Designing an antibody Fv against a zinc finger CCCH-type TRM13 domain-containing protein

The target, a Burkholderiales protein or possibly one domain of it, has this sequence: MKGKVNCLFAGGPQGDEALTLAAIHCREQLSLEQDLWIKAGAGGAATVVKGRRPERADWLSYTTAVYEKTRRDREGRLVYEFQRLETVQRCSHVLEAKGRLCKHPALSGQSYCRQHSPTDEKYHY

The starting design pairs a heavy and a light variable domain: VH: QVQLKQSGAELVRPGASVKLSCKASGYTSKGQYINWLKKRPGQGLEWIARINTDSGNTYYNENFKDKATLTAEKSSSNVYMQLSSLTSEDSAVYFCARQDSDKKTIEIGTFLVWGTGTTVTVSS VL: DIVMTQSQKFMSTSGGDRVSITCKTSQNIWIFVAWFQQKPGQSPKLLIYSASNRYTGVSDRFTGSGSGTEFIFTISYAQSEDLADYFCHQLKNYPYTFGAGTKLELK

Structure prediction before any mutation:
Amino acid sequence: MKGKVNCLFAGGPQGDEALTLAAIHCREQLSLEQDLWIKAGAGGAATVVKGRRPERADWLSYTTAVYEKTRRDREGRLVYEFQRLETVQRCSHVLEAKGRLCKHPALSGQSYCRQHSPTDEKYHY
Amino acid sequence: QVQLKQSGAELVRPGASVKLSCKASGYTSKGQYINWLKKRPGQGLEWIARINTDSGNTYYNENFKDKATLTAEKSSSNVYMQLSSLTSEDSAVYFCARQDSDKKTIEIGTFLVWGTGTTVTVSS
Amino acid sequence: DIVMTQSQKFMSTSGGDRVSITCKTSQNIWIFVAWFQQKPGQSPKLLIYSASNRYTGVSDRFTGSGSGTEFIFTISYAQSEDLADYFCHQLKNYPYTFGAGTKLELK
Repeated sequence: MKGKVNCLFAGGPQGDEALTLAAIHCREQLSLEQDLWIKAGAGGAATVVKGRRPERADWLSYTTAVYEKTRRDREGRLVYEFQRLETVQRCSHVLEAKGRLCKHPALSGQSYCRQHSPTDEKYHY
Repeated sequence: QVQLKQSGAELVRPGASVKLSCKASGYTSKGQYINWLKKRPGQGLEWIARINTDSGNTYYNENFKDKATLTAEKSSSNVYMQLSSLTSEDSAVYFCARQDSDKKTIEIGTFLVWGTGTTVTVSS
Repeated sequence: DIVMTQSQKFMSTSGGDRVSITCKTSQNIWIFVAWFQQKPGQSPKLLIYSASNRYTGVSDRFTGSGSGTEFIFTISYAQSEDLADYFCHQLKNYPYTFGAGTKLELK
């Protein structure tokens, strides 16, 4: 039980869900994946799918709910308040040998995952 | 069957306070988000705040945090909104609306069940 | 705050025609839009969620489309029971915001 924090995710799609997290994971902002994503369809058509996104799916994007840390409530739970929904896009890198997109999500606000990000920061070492 | 019953119309003077009520008719033992919304003619609805009926947790639109105070009477499923320091700008129809707190899909975050509204008239 | 704009405050129908109502947003909200119908003296009723999905029991005469910053609500052929206010609502960000509404009237 040490190093665990009882959290309450107030508002939004979590609907006052209580979760216990390791203290090192209790960041100022948390993003929680929702059961809403876009599947690539035949001929480039896209379909909105409700439900858990499968690991191996041909997904294009998924939704997260962003929560921000506030105060502890009267029961001592760390309260995270809902702020907004966001969309996470799939990494745009094409795996040349396979002719398909990388399976990882792109970094927030970017087109690529960490592995396939352009090497633009190397000179800052 | 859950229905939202709102208190009757209010005629009040500037500077006064008023307390509006919203009660779910029928049984509900699990938490719900009850939201309060303001409607003036020619304008869109304005979201005031929400409260979880089980926990009493509140969240206010910044524009209303000094105007509105939400409380819940958990055992009776009553929710109240007090409006303070009333001015003519507070004359409106006030709705309560239920937003389920169940962990599901995006459509659950919308307002599915509404009260019929309470008219508040602030006369000078 | 995300501003939801319905440029037409009134629309007229002769009955049986196609009616389209536009909602523009000040920010990209992807598909996080719902459409409501409110008849005189009644509470609002959800018709469309997630921009294009009809809620349970809603007639297939009602459709929604669009994404990003422009959303369209369409009645395929208007009937007398469709005379009402129609408004859009964004679910992306607190504070939740609403369009001012479009009143559908008989010509």

Residues are numbered sequentially along each chain, without an antibody numbering scheme. Binder residues are labelled heavy or light, and all others belong to the target. Every structure and change in binding described here is computed, with nothing measured in a laboratory.

The site spans several strands and loops. At the start, the heavy chain meets the target's G11 to D16 stretch and forms salt bridges to E81 and K50. The light chain covers I38, V48 and T63 and runs along the strand from F82 to T87.

The first candidate is heavy N57K, which replaces a CDR-H2 asparagine that hydrogen bonds to D16. Predicted affinity falls sharply, and the complex can no longer be modelled reliably. Lysine beside aspartate sounds attractive, but its long, flexible chain probably cannot reproduce the short amide's hydrogen bond.

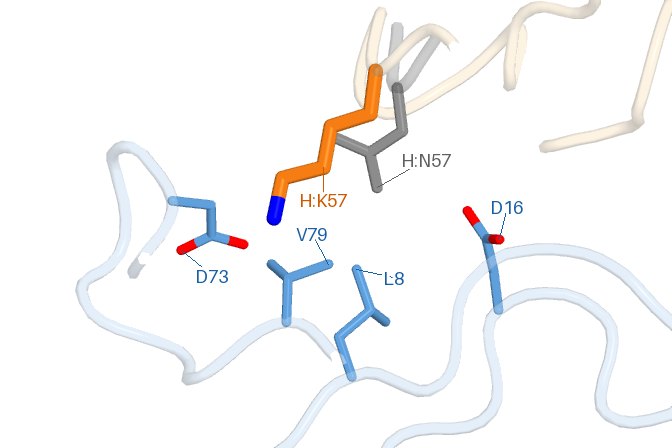
Heavy N57K laid onto the earlier pose near target L8 and D16, with the old side chain gray, the new one orange and target residues blue. The close-ups each come from a single predicted structure, whose polar contacts are dashed; some don't hold up in repeat predictions, and the text doesn't count them.

Next comes heavy S55D + heavy Y59S + light Y49W. Heavy S55 hydrogen bonds to D16, heavy Y59 rests against E81, and light Y49, in the framework, grazes K50. The combination is predicted to be strongly deleterious and yields no dependable structure. A carboxylate beside D16 could be repelled, though the other substitutions may share the blame.

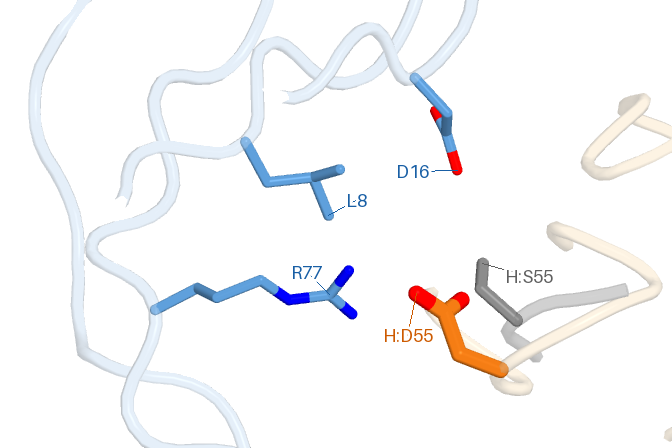
Heavy S55D laid onto the earlier pose, with target L8, D16 and R77.

Heavy N57P + heavy Y59L + light Y94F alters the same partners of D16 and E81 at heavy 57 and 59, along with a CDR-L3 tyrosine that lies against F82 and bonds backbone to backbone with Q83. Predicted affinity falls steeply, leaving the binder's placement uncertain. Proline cannot donate a hydrogen bond and constrains the loop, which makes it one suspect among three.

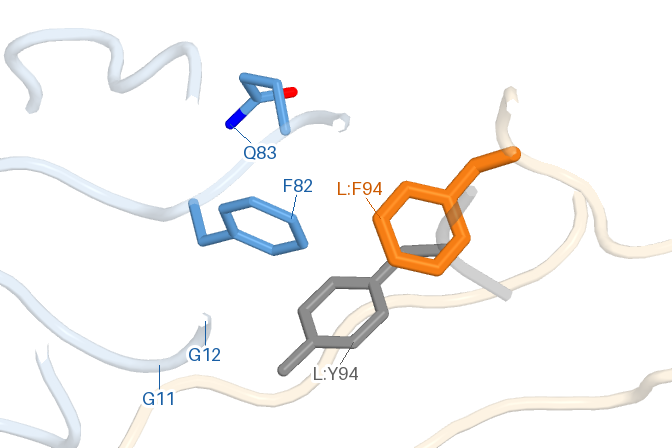
Light Y94F, with target F82 and Q83.

Light Y49F removes only the hydroxyl from the tyrosine at the edge of K50. It is predicted to be neutral, so the starting design stays. The phenylalanine has no persistent target contact, while light I31 loses V48 and light K92 moves near the like-charged R84. The hydroxyl appears to contribute little.

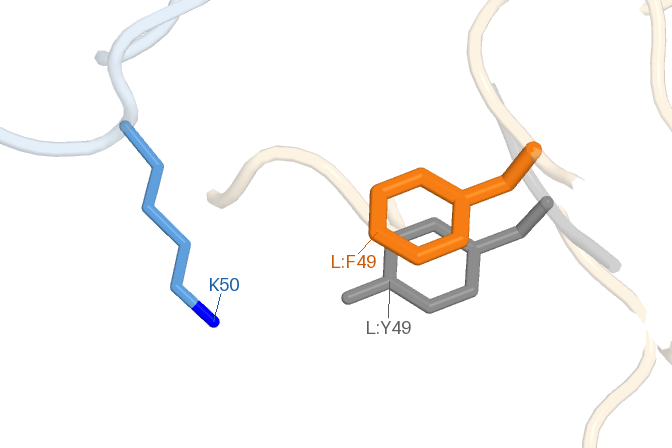
Light Y49F, with target K50.

Heavy G109F puts a ring on a CDR-H3 glycine that has no regular contact with the target. Predicted affinity rises, and this becomes the best design so far. The phenylalanine settles against G12 and P13. Glycine leaves its backbone exposed and proline offers a nonpolar ring, so the gain probably comes from covering this surface.

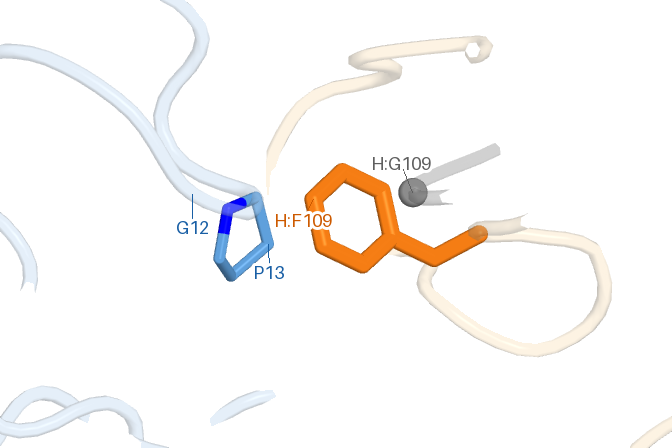
Heavy G109F, with target G12 and P13.

On that background comes heavy N57F + light W30L + light I31S. Heavy N57 now only brushes L8, A10 and D16, while in CDR-L1 light W30 contacts T87 and light I31 contacts V48. The result is a large fall in predicted affinity, with no trustworthy pose. Shrinking both light residues may uncover nonpolar surface, but every replacement of heavy N57 has also fared badly, so the causes cannot be separated.

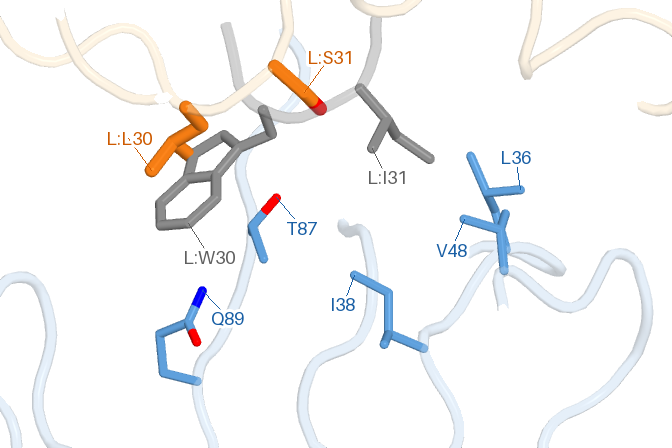
Light W30L + light I31S, with target I38, V48 and T87.

Heavy Y59M exchanges the ring against E81 for a flexible chain. This is predicted to be deleterious. Methionine still reaches E81, and heavy K104 gains a backbone hydrogen bond to K50, but heavy Y33 and heavy N52 lose some of their contact with G15 and D16. The tyrosine may help position the heavy chain on that loop, which would also fit the poor showing of the candidates with serine or leucine here.

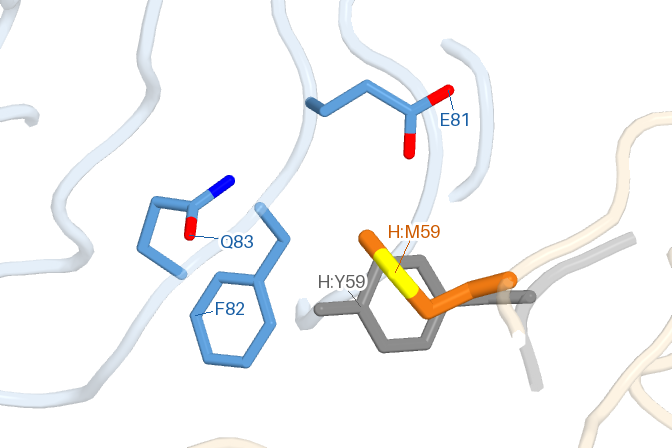
Heavy Y59M, with target E81, F82 and Q83.

In heavy N52I + heavy E107D + light S50D, the old residues are an asparagine that lies against D16 and hydrogen bonds to it, a glutamate salt-bridged to K50, and a serine that skims L36. Predicted affinity falls a long way, and no binding mode emerges clearly. Isoleucine would deprive D16 of a donor, and aspartate would put charge beside the nonpolar L36. Either could matter.

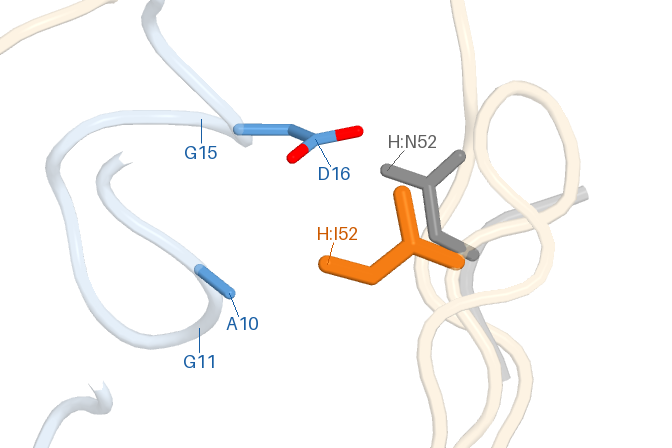
Heavy N52I, with target A10, G11, G15 and D16.

Heavy Y33R + heavy I106Y + light Y94D touches three well-connected positions. Heavy Y33, in CDR-H1, lies along G11, G15 and D16, hydrogen bonding to the loop's backbone and the D16 side chain. Heavy I106 contacts P13, Q34 and L36, and light Y94 contacts F82. The set is predicted to be severely deleterious, and its structure is too uncertain to read. Trading two rings for charges while enlarging the isoleucine plausibly spoils the fit in several places.

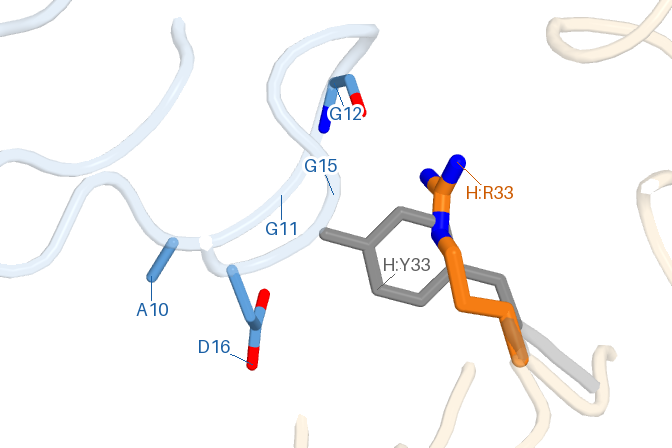
Heavy Y33R laid onto the earlier pose, with target G11, G15 and D16.

Heavy K104H changes a CDR-H3 lysine that only just reaches D35. Predicted affinity holds about level, and the substitution is not kept. Histidine meets D35 just as faintly, and light N93 gains contact with R84. The lysine's charge seems to add little here.

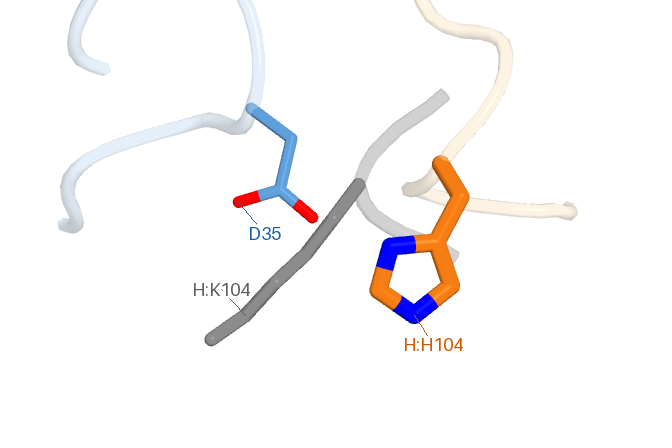
Heavy K104H near target D35, with the old binder laid onto the new pose.

Light F32Q replaces the CDR-L1 ring that sits against T63 and L85. On its own it is predicted to be strongly deleterious, leaving no credible model of the complex. Glutamine is polar and flexible, and probably cannot stand in for a broad nonpolar face against leucine and the threonine methyl group.

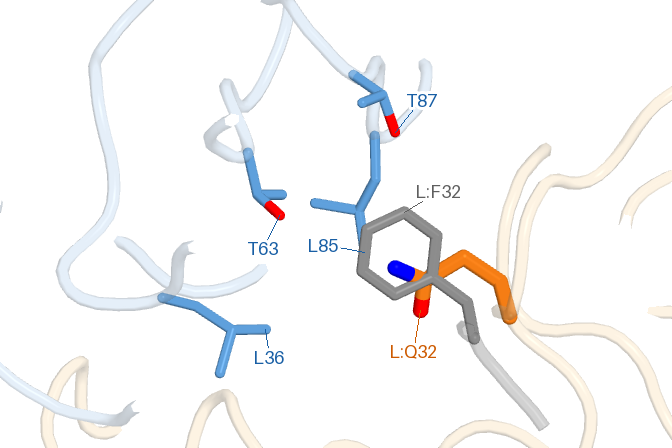
Light F32Q, with target L36, T63, L85 and T87.

Its neighbor is changed in light I31F, where the isoleucine touches V48. The substitution is predicted to be beneficial and joins heavy G109F in the best design so far. The ring keeps V48 and extends to L36 and I38. Elsewhere, the backbone of heavy K104 bonds to K50 and light N93 meets R84. The larger side chain likely covers more of this hydrophobic patch, consistent with the poor result when serine was among the substitutions.

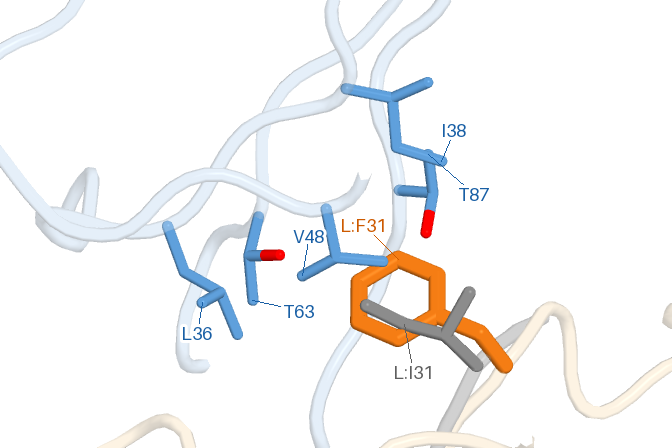
Light I31F, with target L36, I38 and V48.

Heavy Y33K + heavy S101T + light W30N follows. Heavy Y33 holds the G11 to D16 stretch, heavy S101 lightly borders G12 through G15, and light W30 covers T87 and Q89. Predicted affinity falls. The lysine merely grazes G12 and G15, the threonine makes no lasting contact, and the asparagine keeps only T87, which light F31 and light F32 now also reach. Losing the tyrosine's hydrogen bonds is a likely cause, as it may have been with arginine, although neither candidate isolates it.

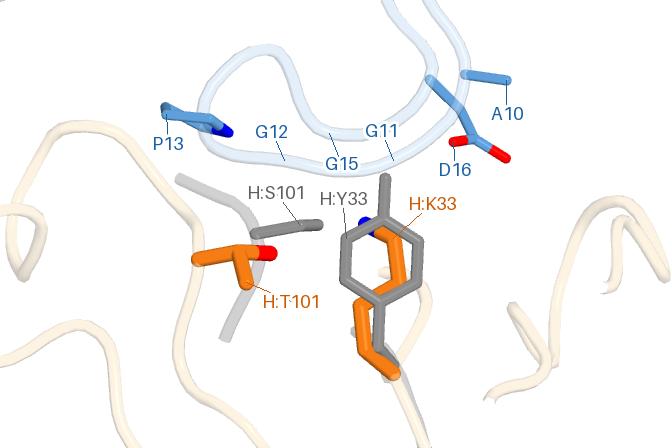
Heavy Y33K + heavy S101T, with target G11, G12, P13, G15 and D16.

Heavy S101A + heavy K104S + heavy E107D shrinks three CDR-H3 residues: the serine bordering G12 through G15, the lysine whose backbone bonds to K50, and the glutamate salt-bridged to K50. Predicted affinity rises, and all three are carried forward. Alanine nestles against P13, serine preserves the backbone bond, and aspartate retains the salt bridge. Heavy Y33 trades its packing and backbone bond at D16 for bonds to the G12 and G15 backbone, and light N93 leaves R84. Smaller side chains may let the loop seat better, but no single one can be credited. Heavy E107D is evidently tolerated here, which suggests its earlier companions caused that candidate's fall.

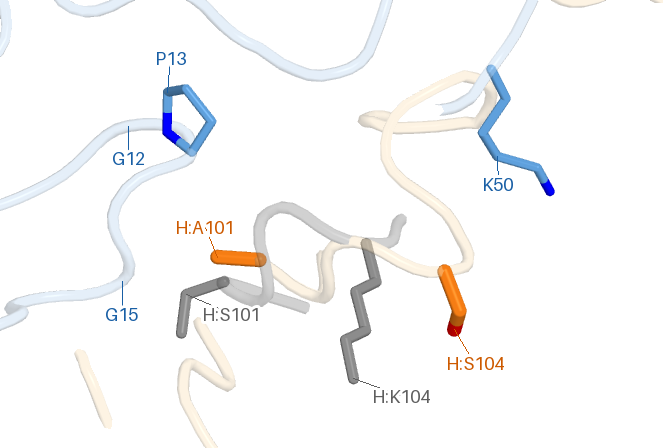
Heavy S101A + heavy K104S, with target G12, P13, G15 and K50.

Heavy G31D adds a charge to a CDR-H1 glycine that scarcely contacts G15. It is predicted to be neutral and is not retained. The aspartate's contact with G15 is equally slight, suggesting a position at the rim of the interface.

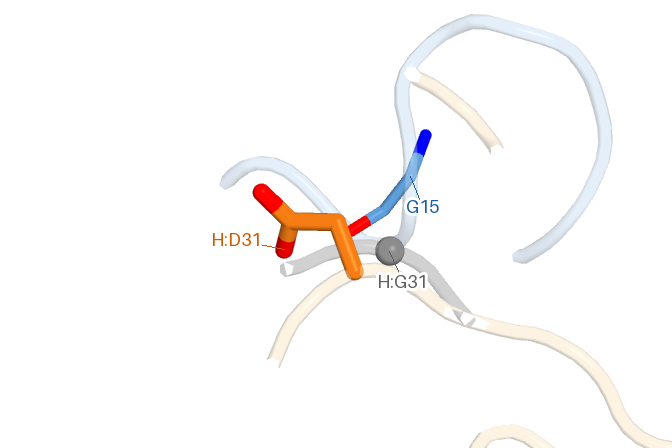
Heavy G31D, with target G15.

The best design overall carries heavy S101A + heavy K104S + heavy E107D + heavy G109F + light I31F. Its predicted affinity is far above that of the start, although the modelled interface is only moderately confident.

Its sequence is: VH: QVQLKQSGAELVRPGASVKLSCKASGYTSKGQYINWLKKRPGQGLEWIARINTDSGNTYYNENFKDKATLTAEKSSSNVYMQLSSLTSEDSAVYFCARQDADKSTIDIFTFLVWGTGTTVTVSS VL: DIVMTQSQKFMSTSGGDRVSITCKTSQNIWFFVAWFQQKPGQSPKLLIYSASNRYTGVSDRFTGSGSGTEFIFTISYAQSEDLADYFCHQLKNYPYTFGAGTKLELK

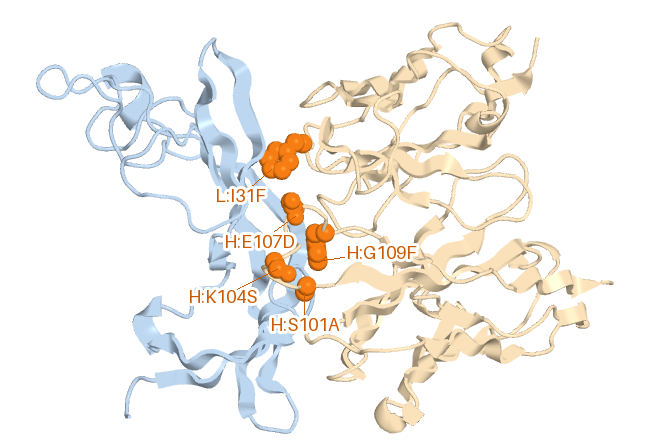
The final complex, with the target pale blue, the binder pale orange and side chains that differ from the start as orange spheres.

For this target, the predictions favor aromatic cover on the nonpolar surfaces: phenylalanine at light 31 over L36, I38 and V48, at light 32 over T63 and L85, and at heavy 109 over G12 and P13. Around D16 they favor keeping neutral hydrogen bond donors, with tyrosine at heavy 33, asparagine at heavy 52 and 57, and serine at heavy 55. Tyrosine is also preferred at heavy 59, beside E81.

The best model pairs K50 with an acid at heavy 107 and E81 with heavy R50, and has small residues at heavy 101 and 104. It retains heavy I106, light W30 and light Y94, which were changed only in combinations, and light K92, which bonds to the L85 backbone and bridges to E86. The predictions argue against putting charged or bulky hydrophobic residues in place of the donors around D16, and against exchanging contacting rings for polar chains. The conservative change at light 49 and the changes to heavy K104 alone or heavy G31, all at the rim, offer no predicted gain.